# Designing a nanobody against ribonuclease VapC

The target, ribonuclease VapC: MAFVVDASIAGAWLLPDEENTTAELAMARMREEDAVAPDLLRHEIRSILLSAEKRERISADFVHSALARFRGLPLHLSGAGDDTEVVRLSRKYRLSAYNAAYLALALLEQLPLATLDRRLAEAARAEGVAVFGLPEHEH

The starting binder, a nanobody (VHH): QVQLQESGGGLVQAGGSLRLSCAASGSDVSFLYMGWYRQAPGKQRELVAVIFDVFPSYADSVKGRFTISRDNAKNTVYLQMDSLRPEDTAVYYCNALSAGPSFREYWGQGTQVTVSS

Folding the sequences together gives this model.
Amino acid sequence: MAFVVDASIAGAWLLPDEENTTAELAMARMREEDAVAPDLLRHEIRSILLSAEKRERISADFVHSALARFRGLPLHLSGAGDDTEVVRLSRKYRLSAYNAAYLALALLEQLPLATLDRRLAEAARAEGVAVFGLPEHEH
Amino acid sequence: QVQLQESGGGLVQAGGSLRLSCAASGSDVSFLYMGWYRQAPGKQRELVAVIFDVFPSYADSVKGRFTISRDNAKNTVYLQMDSLRPEDTAVYYCNALSAGPSFREYWGQGTQVTVSS
């Protein structure tokens, strides 16, 4: 079995500036299931780390170390999802094309999605994609 | 105050083995990862091995020869180094990353490994 991981989850592994139960559970889940993502995750992680450096949260040496750690994570990175699905989901739920790509992968492969992004989680549930670890929100 | 303490370095002949240990002391801090870096004279510090939870990862230069393992109950990480080569000669540094509002990268003081031909 497998599950989709987005940049918010992977970012929490690399920049754990607060305890995050959902990110910890996703890491533990990889002991028994494959973690998959679109290859764009590499670019999003680069952006997250460089933004943190610009804001002086981390040093240049930390960026270097964090990228080395990211390369060591047991993630299966694949090509982009279907353009038709990405555009449809982006328009329907007002998602960025990046967030829509994670949901498109989860939908087309019939996999659950791990994310900390509430809008992406809501869109996933509306499309019938199981969301790992983020509590449902009724308000 | 967290301290990382390396042990197990020393002089060994090419083809030999060493086992490095690194223990975190004085802390109940949980570490997201622990690992090993090395630095040879005149070179930049480079990653040797890291372990996230139970998932090891290795530099290409040491794959198949080195094995990282971790005892979470003791906050200790190990590096088993087999089939050592002279180019493995370096100071080996233990490294760990904590989580939380003031997350922090920790480094040990280093232990010398010297591989003679």
């Amino acid at each position: 079995m497998a599950f989709v991981v987005d940049a918010s989850i992977a970012g929490a592994w690399l920049l754990p500036d607060e305890e995050n139960t959902t990110a910890e559970l996703a890491m533990a889940r990889m002991r028994e299931e494959d973690a998959v993502a679109p290859d764009l995750l590499r670019h999003e992680i680069r952006s997250i780390l460089l933004s943190a450096e610009k804001r002086e949260r981390i040093s240049a040496d930390f960026v270097h170390s964090a990228l080395a750690r990211f390369r060591g994570l047991p993630l299966h990175l694949s090509g982009a999802g279907d353009d038709t699905e990405v555009v449809r989901l982006s328009r329907k739920y007002r998602l960025s094309a990046y967030n829509a790509a994670y949901l498109a992968l989860a939908l087309l492969e019939q996999l659950p999605l791990a994310t900390l992004d509430r809008r992406l989680a809501e869109a996933a549930r509306a499309e019938g994609v199981a969301v790992f670890g983020l509590p449902e929100h009724e308000h | 105050q967290v301290q990382l303490q390396e042990s197990g370095g020393g002089l060994v002949q090419a083809g030999g083995s060493l086992r490095l240990s690194c223990a975190a002391s004085g802390s109940d801090v949980s570490f997201l990862y622990m690992g090993w870096y090395r630095q040879a004279p005149g070179k930049q510090r480079e990653l040797v091995a890291v372990i996230f939870d139970v998932f090891p990862s290795y530099a290409d230069s040491v794959k198949g020869r080195f094995t990282i393992s971790r005892d979470n109950a003791k906050n200790t990480v190990y590096l088993q180094m087999d089939s050592l080569r002279p180019e493995d000669t370096a100071v080996y540094y233990c490294n760990a990353l904590s989580a939380g509002p003031s997350f922090r990268e920790y480094w040990g003081q280093g232990t010398q490994v010297t591989v003679s031909s």

Residues are numbered sequentially along each chain, without an antibody numbering scheme. The target site combined a loop, Leu15 to Glu19, with helical surfaces bearing Trp13, Met27, Arg31, Phe62 and Arg69. The binder's CDR1 and CDR3 met the loop, while CDR2 lay across Met27, Arg31 and their neighbours.

Every structure and change in binding described here was computed, and none was measured. Each step made a pair of swaps in the incumbent, the best design so far, and was judged against it.

## The target loop around Pro16

Step 1 checked Pro101 to Ile with Phe103 to Tyr in silico, and the pair looked like a major downgrade. In CDR3, Pro101 had only grazed target Asp17 and Glu18, while Phe103 had rested on target Pro16, Asp17 and Phe62. The variant could not be placed with confidence, so its contacts offered no explanation. The starting design remained the incumbent.

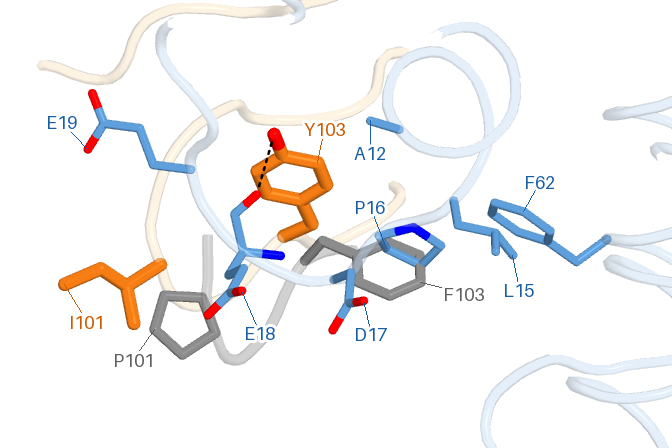
Pro101 to Ile and Phe103 to Tyr near target Pro16, Asp17 and Phe62, with old side chains gray, new ones orange and target residues blue. These views use one predicted model apiece and draw its polar contacts as dashes; some don't hold up in repeat predictions, and the text doesn't count them.

In step 2, the variant with Leu32 to Lys and Phe103 to Trp was predicted to perform far better than the incumbent. Leu32 in CDR1 had simply leaned on target Pro16. Lys32 lay against target Trp13 and hydrogen-bonded to the backbone of Ala12, Trp13, Leu15 and Glu18. Trp103 kept target Pro16 and Asp17 but lost Phe62. A lysine's ammonium group suits a cluster of backbone carbonyls, making it the likelier contributor, although neither swap was tested alone. Both were carried forward.

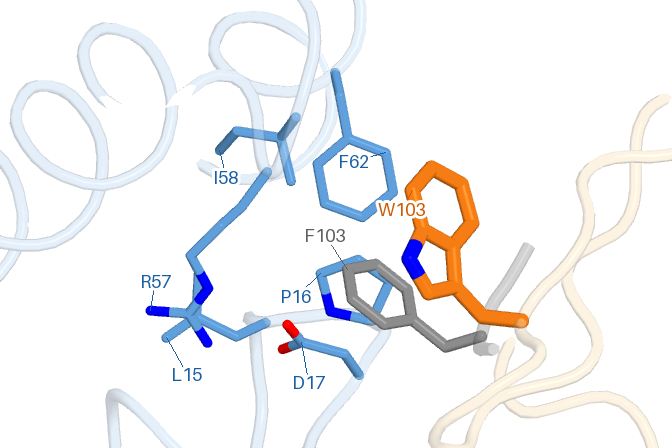
Phe103 to Trp beside target Pro16, Asp17 and Phe62.

## CDR2 and the target helices

In step 3, Val50 to Trp with Phe55 to Ala rendered the binder far less potent in the prediction. Phe55 had covered target Met27, Met30, Arg31, Leu73 and Pro74, whereas Ala55 reached only Met27. Trp50 added target Leu73 to the contact Val50 had made with Arg69, and the pose shifted. Uncovering a largely hydrophobic patch while adding bulk nearby probably spoiled the fit.

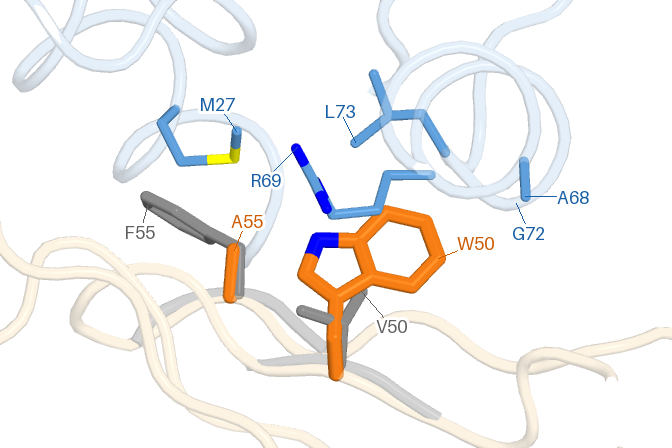
Val50 to Trp and Phe55 to Ala near target Met27, Arg69 and Leu73, with the old binder laid onto the new pose.

Versus the incumbent, step 4's Val50 to Ile with Ser57 to Gln was predicted to bind much worse. Ile50 still touched target Arg69, and Gln57 kept serine's hydrogen bond to the backbone of target Ala68 while also reaching Gly72. Both side chains were larger, but the contacts did not explain the decline.

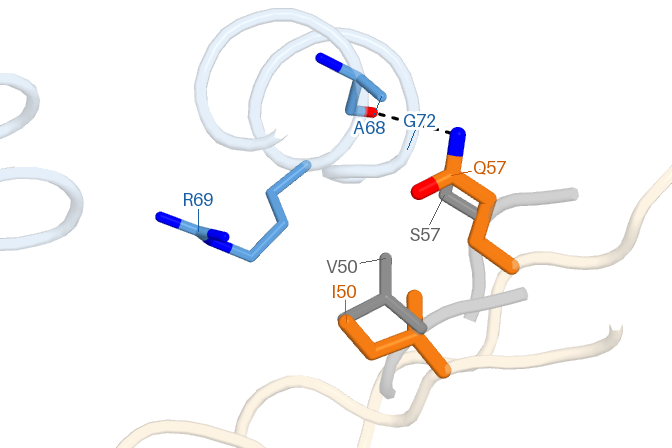
Val50 to Ile and Ser57 to Gln beside target Ala68, Arg69 and Gly72.

After Phe55 to Leu and Ala99 to Ser in step 5, the binder was expected to bind about as before. Leu55 held target Met27, Met30 and Pro74 but gave up Arg31 and Leu73. In CDR3, Ala99 had skimmed target Pro16 and Glu19, and Ser99 formed a hydrogen bond to Glu19. Leucine may have covered enough of the patch, or new polar contacts may have offset a loss. The incumbent stayed.

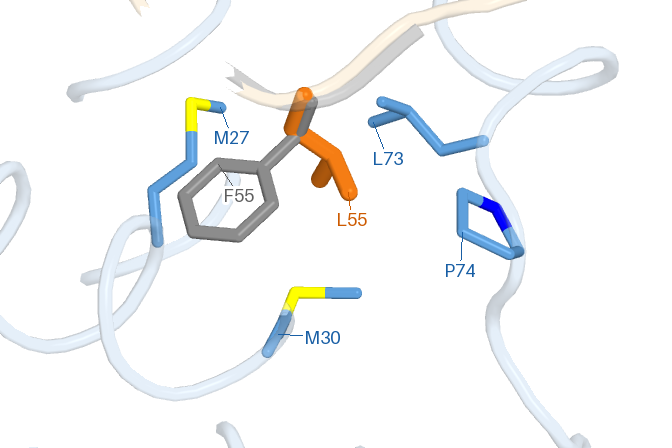
Phe55 to Leu near target Met27, Met30, Leu73 and Pro74, with the old binder laid onto the new pose.

## CDR3 and CDR2 across the site

Step 6 introduced Ala99 to Asn and Trp103 to Val, and the result was a steep decline in predicted binding. Asn99 only brushed target Glu19 and Glu24, and the small Val103 kept target Pro16 but lost Asp17. The backbone hydrogen bond from binder Gly100 to target Pro16 also vanished, as did Lys32's contacts with target Trp13. Together these suggested a looser hold around the loop.

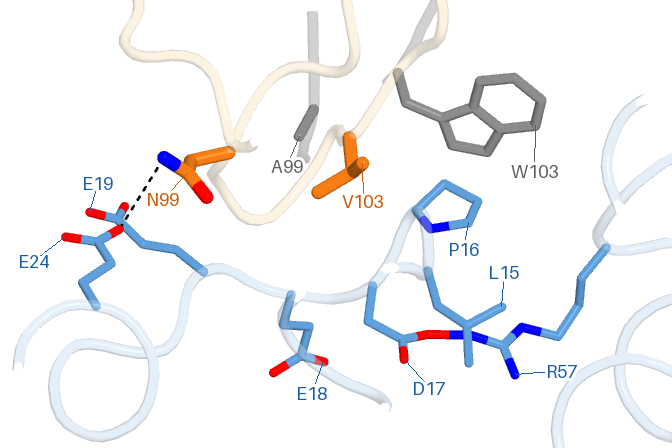
Ala99 to Asn and Trp103 to Val near target Pro16, Asp17, Glu19 and Glu24.

Checked computationally in step 7, Phe52 to Pro with Phe55 to Tyr looked like a severe downgrade. Phe52 had nestled among target Trp13, Leu14, Met27, Arg69 and Leu73, whereas Pro52 made no lasting contact. The pose moved, and Tyr55 retained only target Arg31. Proline is short and constrains the backbone, so it may have both vacated the pocket and reshaped CDR2.

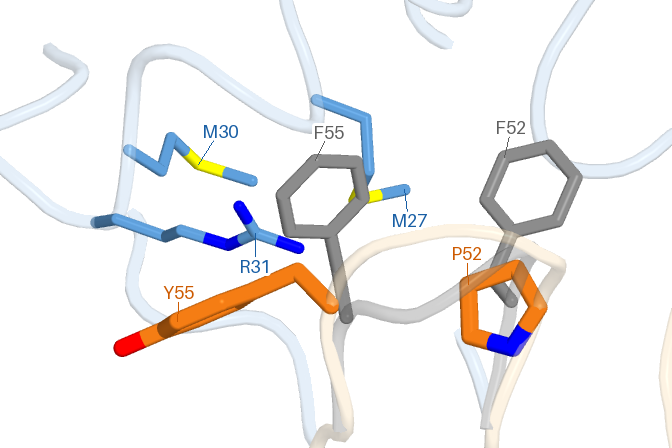
Phe52 to Pro and Phe55 to Tyr near target Met27, Met30 and Arg31, with the old binder laid onto the new pose.

In step 8, the variant with Val54 to Glu and Leu97 to Met performed worse than the incumbent in the model. Glu54 lay against target Arg31, which Val54 had hardly reached, but formed no salt bridge. Met97 traded leucine's contact with target Pro16 for Phe62, and binder Lys32 lost contacts with target Trp13 and Glu18. An acid placed without a charge pairing may not have repaid those losses.

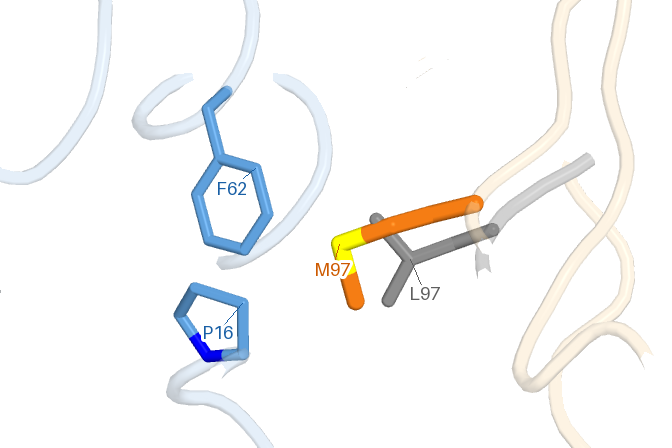
Leu97 to Met beside target Pro16 and Phe62.

In step 9, Phe52 to Gln with Ala99 to Gly was predicted to make the binder more potent. Gln52 gave up target Leu14 and Leu73 but stayed against Met27 and Arg69, and hydrogen-bonded to Arg69 and the Trp13 backbone. Binder Lys32 lost its own bond to that backbone. Gly99, like alanine, scarcely met the target. Glutamine's amide plausibly suited the pocket's polar groups, while glycine may have eased the CDR3 turn. This variant became the incumbent.

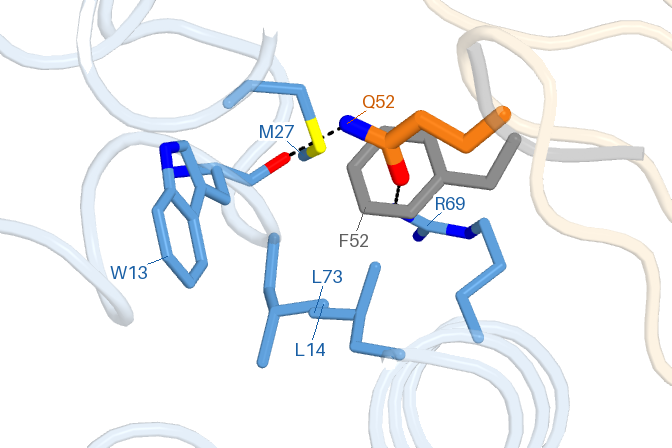
Phe52 to Gln among target Trp13, Leu14, Met27, Arg69 and Leu73.

## CDR1, CDR3 and target Phe62

Versus the new incumbent, step 10's Tyr33 to Asn with Gly99 to Leu was expected to bind worse. Tyr33 had spanned target Phe62 and Arg69, but the shorter Asn33 reached only Arg69. Leu99 just skimmed target Glu19, and binder Gly100 lost its backbone bond to target Pro16. Either the missing ring or a disturbed CDR3 could have been responsible.

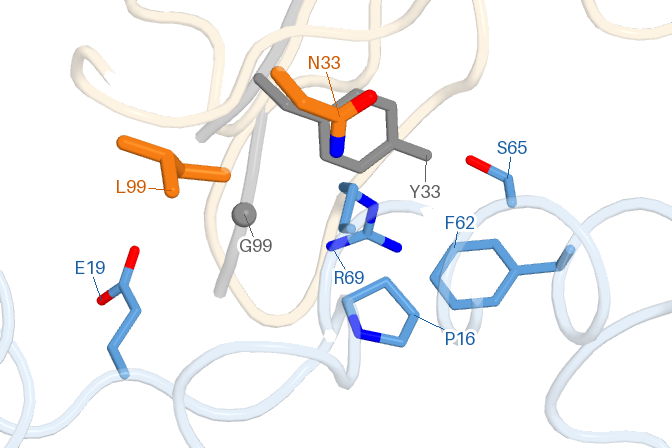
Tyr33 to Asn and Gly99 to Leu near target Pro16, Glu19, Phe62 and Arg69.

After Lys32 to Val and Tyr33 to Arg in step 11, the binder was predicted to bind far more loosely. No reliable pose emerged, so any explanation rested on the old contacts. Valine's side chain could not replace lysine's hydrogen bonds to the target backbone, and Arg33 would have brought a positive charge close to target Arg69.

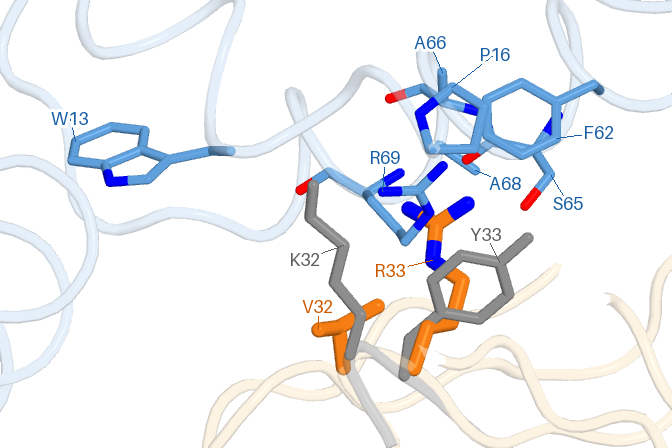
Lys32 to Val and Tyr33 to Arg near target Trp13, Phe62 and Arg69, with the variant laid onto the earlier design's pose.

Introducing Leu97 to Phe and Gly99 to Val in step 12 brought a decline in modelled binding. Leu97 had bridged target Pro16 and Phe62, while Phe97 touched only Phe62. Val99 made firmer contact with target Glu19, though a hydrocarbon offers little to a carboxylate. As with methionine in step 8, replacing Leu97 went with losing its Pro16 contact, which may have mattered.

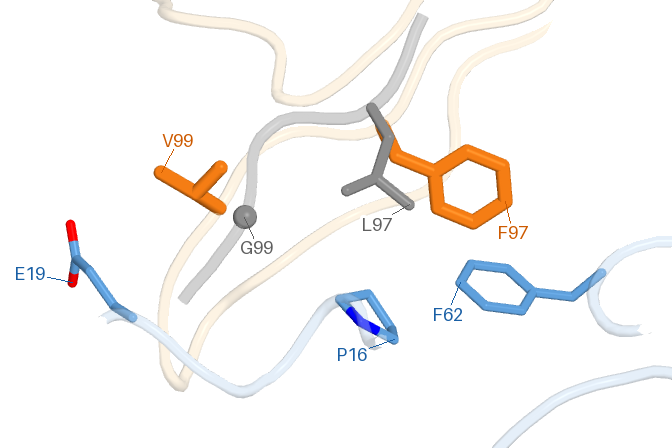
Leu97 to Phe and Gly99 to Val beside target Pro16, Glu19 and Phe62.

## Around target Trp13, Met27 and Arg31

Step 13 checked Lys32 to Asp with Asp53 to Gly in silico, and they looked like a large downgrade. The variant had no dependable pose. Asp32 would have faced the target's backbone carbonyls with a negative charge, and Gly53 could supply neither aspartate's salt bridge to target Arg31 nor its side-chain packing on Met27. Either loss might have sufficed.

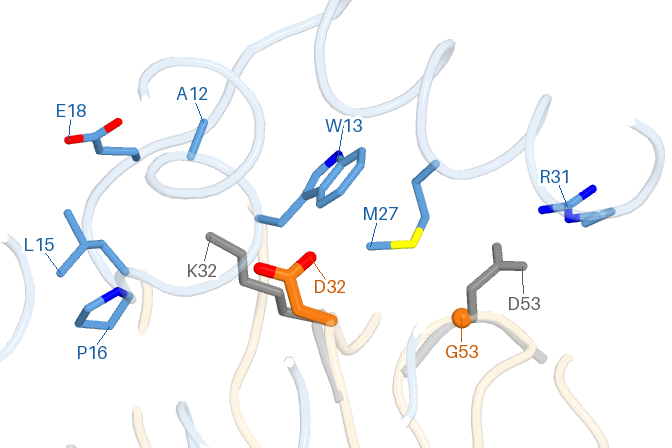
Lys32 to Asp and Asp53 to Gly near target Trp13, Glu18, Met27 and Arg31, with the variant laid onto the earlier design's pose.

In step 14, the variant with Phe55 to Tyr and Gly99 to Tyr was computed to perform worse than the incumbent. Tyr55 kept most of phenylalanine's packing and added hydrogen bonds to the backbone of target Met27 and Arg31. Tyr99 reached target Glu24, but binder Gly100 again lost its bond to target Pro16. Bulk at position 99 may have cost more than the new contacts returned.

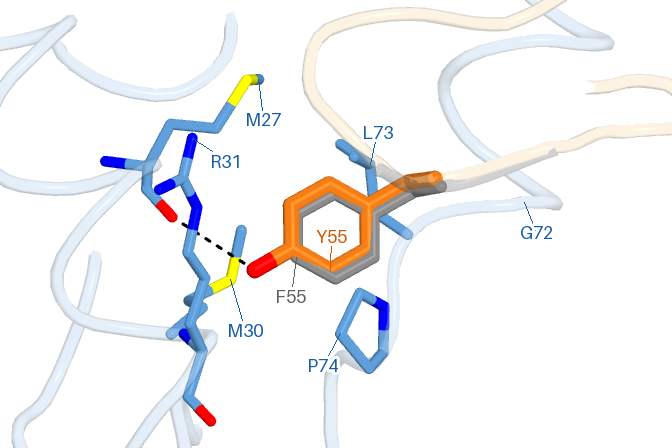
Phe55 to Tyr among target Met27, Met30, Arg31, Leu73 and Pro74.

In step 15, Gln52 to Asp with Phe55 to Ile left the binder less potent by prediction. Asp52 touched only target Met27, losing glutamine's bonds to Trp13 and Arg69. Ile55 kept the hydrophobic patch except for target Leu73. Aspartate was perhaps too short to span the pocket, as it made no salt bridge with target Arg69.

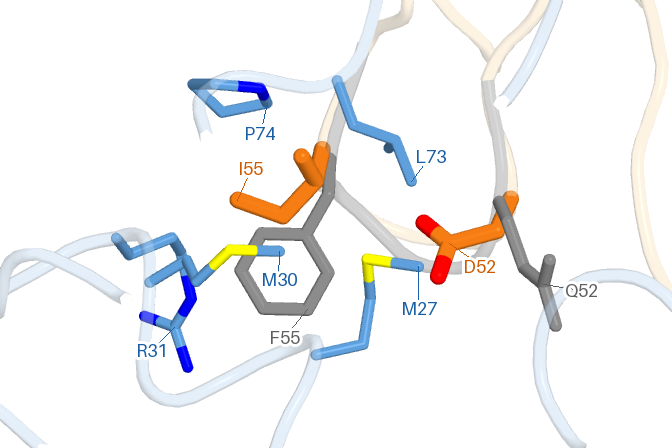
Gln52 to Asp and Phe55 to Ile near target Met27, Met30, Leu73 and Pro74, with the old binder laid onto the new pose.

Versus the incumbent, step 16's Asp28 to Thr with Gln52 to Met was predicted to bind about equally well. Neither residue at binder position 28 engaged the target steadily. Met52 lacked glutamine's hydrogen bonds but lay against target Met27, Arg69 and Leu73, suggesting that packing by a similarly long side chain could stand in for them. The incumbent kept Asp28 and Gln52.

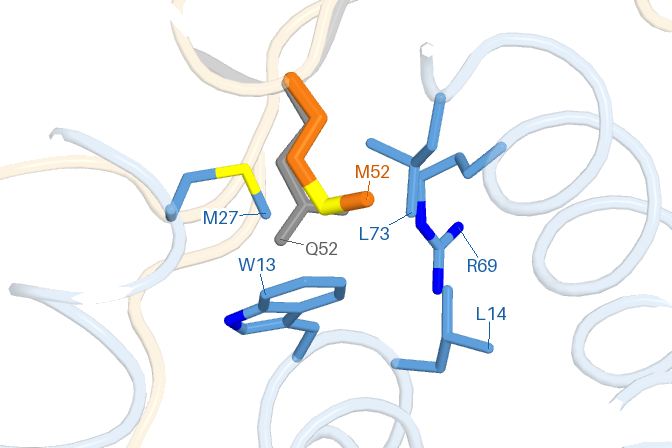
Gln52 to Met among target Trp13, Met27, Arg69 and Leu73.

After Asp53 to Asn and Gly100 to Tyr in step 17, the binder was predicted to bind more loosely. Asn53 still touched target Met27, but the salt bridge to Arg31 became a neutral hydrogen bond. Tyr100 lost glycine's backbone bond to target Pro16 and only grazed Glu19. Both changes plausibly contributed.

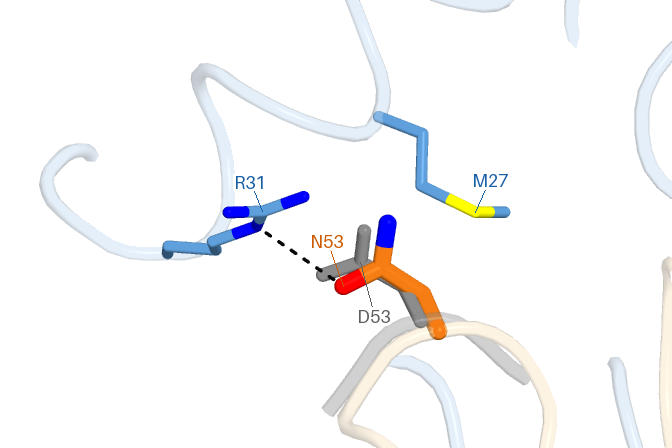
Asp53 to Asn beside target Met27 and Arg31.

## The whole interface

The best design overall came from step 9 and carried Leu32 to Lys, Phe52 to Gln, Ala99 to Gly and Phe103 to Trp. Its interface was modelled with confidence, and it was predicted to bind far better than the start.

Its sequence: QVQLQESGGGLVQAGGSLRLSCAASGSDVSFKYMGWYRQAPGKQRELVAVIQDVFPSYADSVKGRFTISRDNAKNTVYLQMDSLRPEDTAVYYCNALSGGPSWREYWGQGTQVTVSS

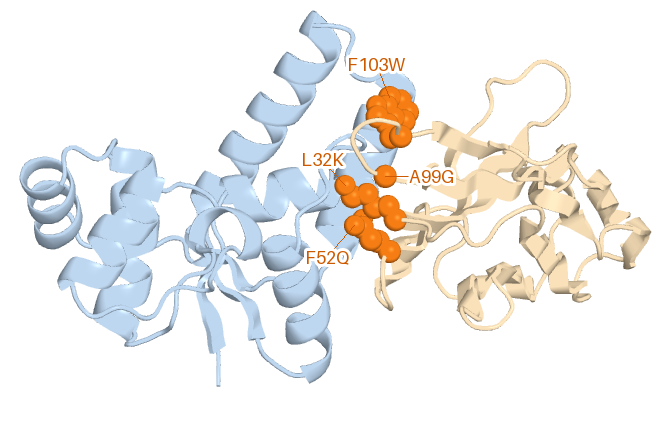
The final complex, with the target pale blue, the binder pale orange and side chains that differ from the start as orange spheres.

Because swaps came in pairs, the preferences at single positions remained inferences. At the target loop, the predictions favored binder Lys32 bonding to the backbone, Leu97 and Trp103 against target Pro16, and Gly100 keeping its backbone bond beside a small residue at 99. On the helices, they favored the Tyr33 ring across target Phe62 and Arg69, a long neutral Gln or Met at 52, Asp53 paired with target Arg31, and a sizeable hydrophobic residue at 55, with Phe retained and Leu apparently tolerated.

The predictions argued against replacing Lys32 with Val or Asp, removing the charge at 53, putting Pro or Asp at 52, or shrinking 55 to Ala or 103 to Val. They also favored keeping Val50 and Ser57 at their size, and avoiding bulk at binder positions 99 and 100.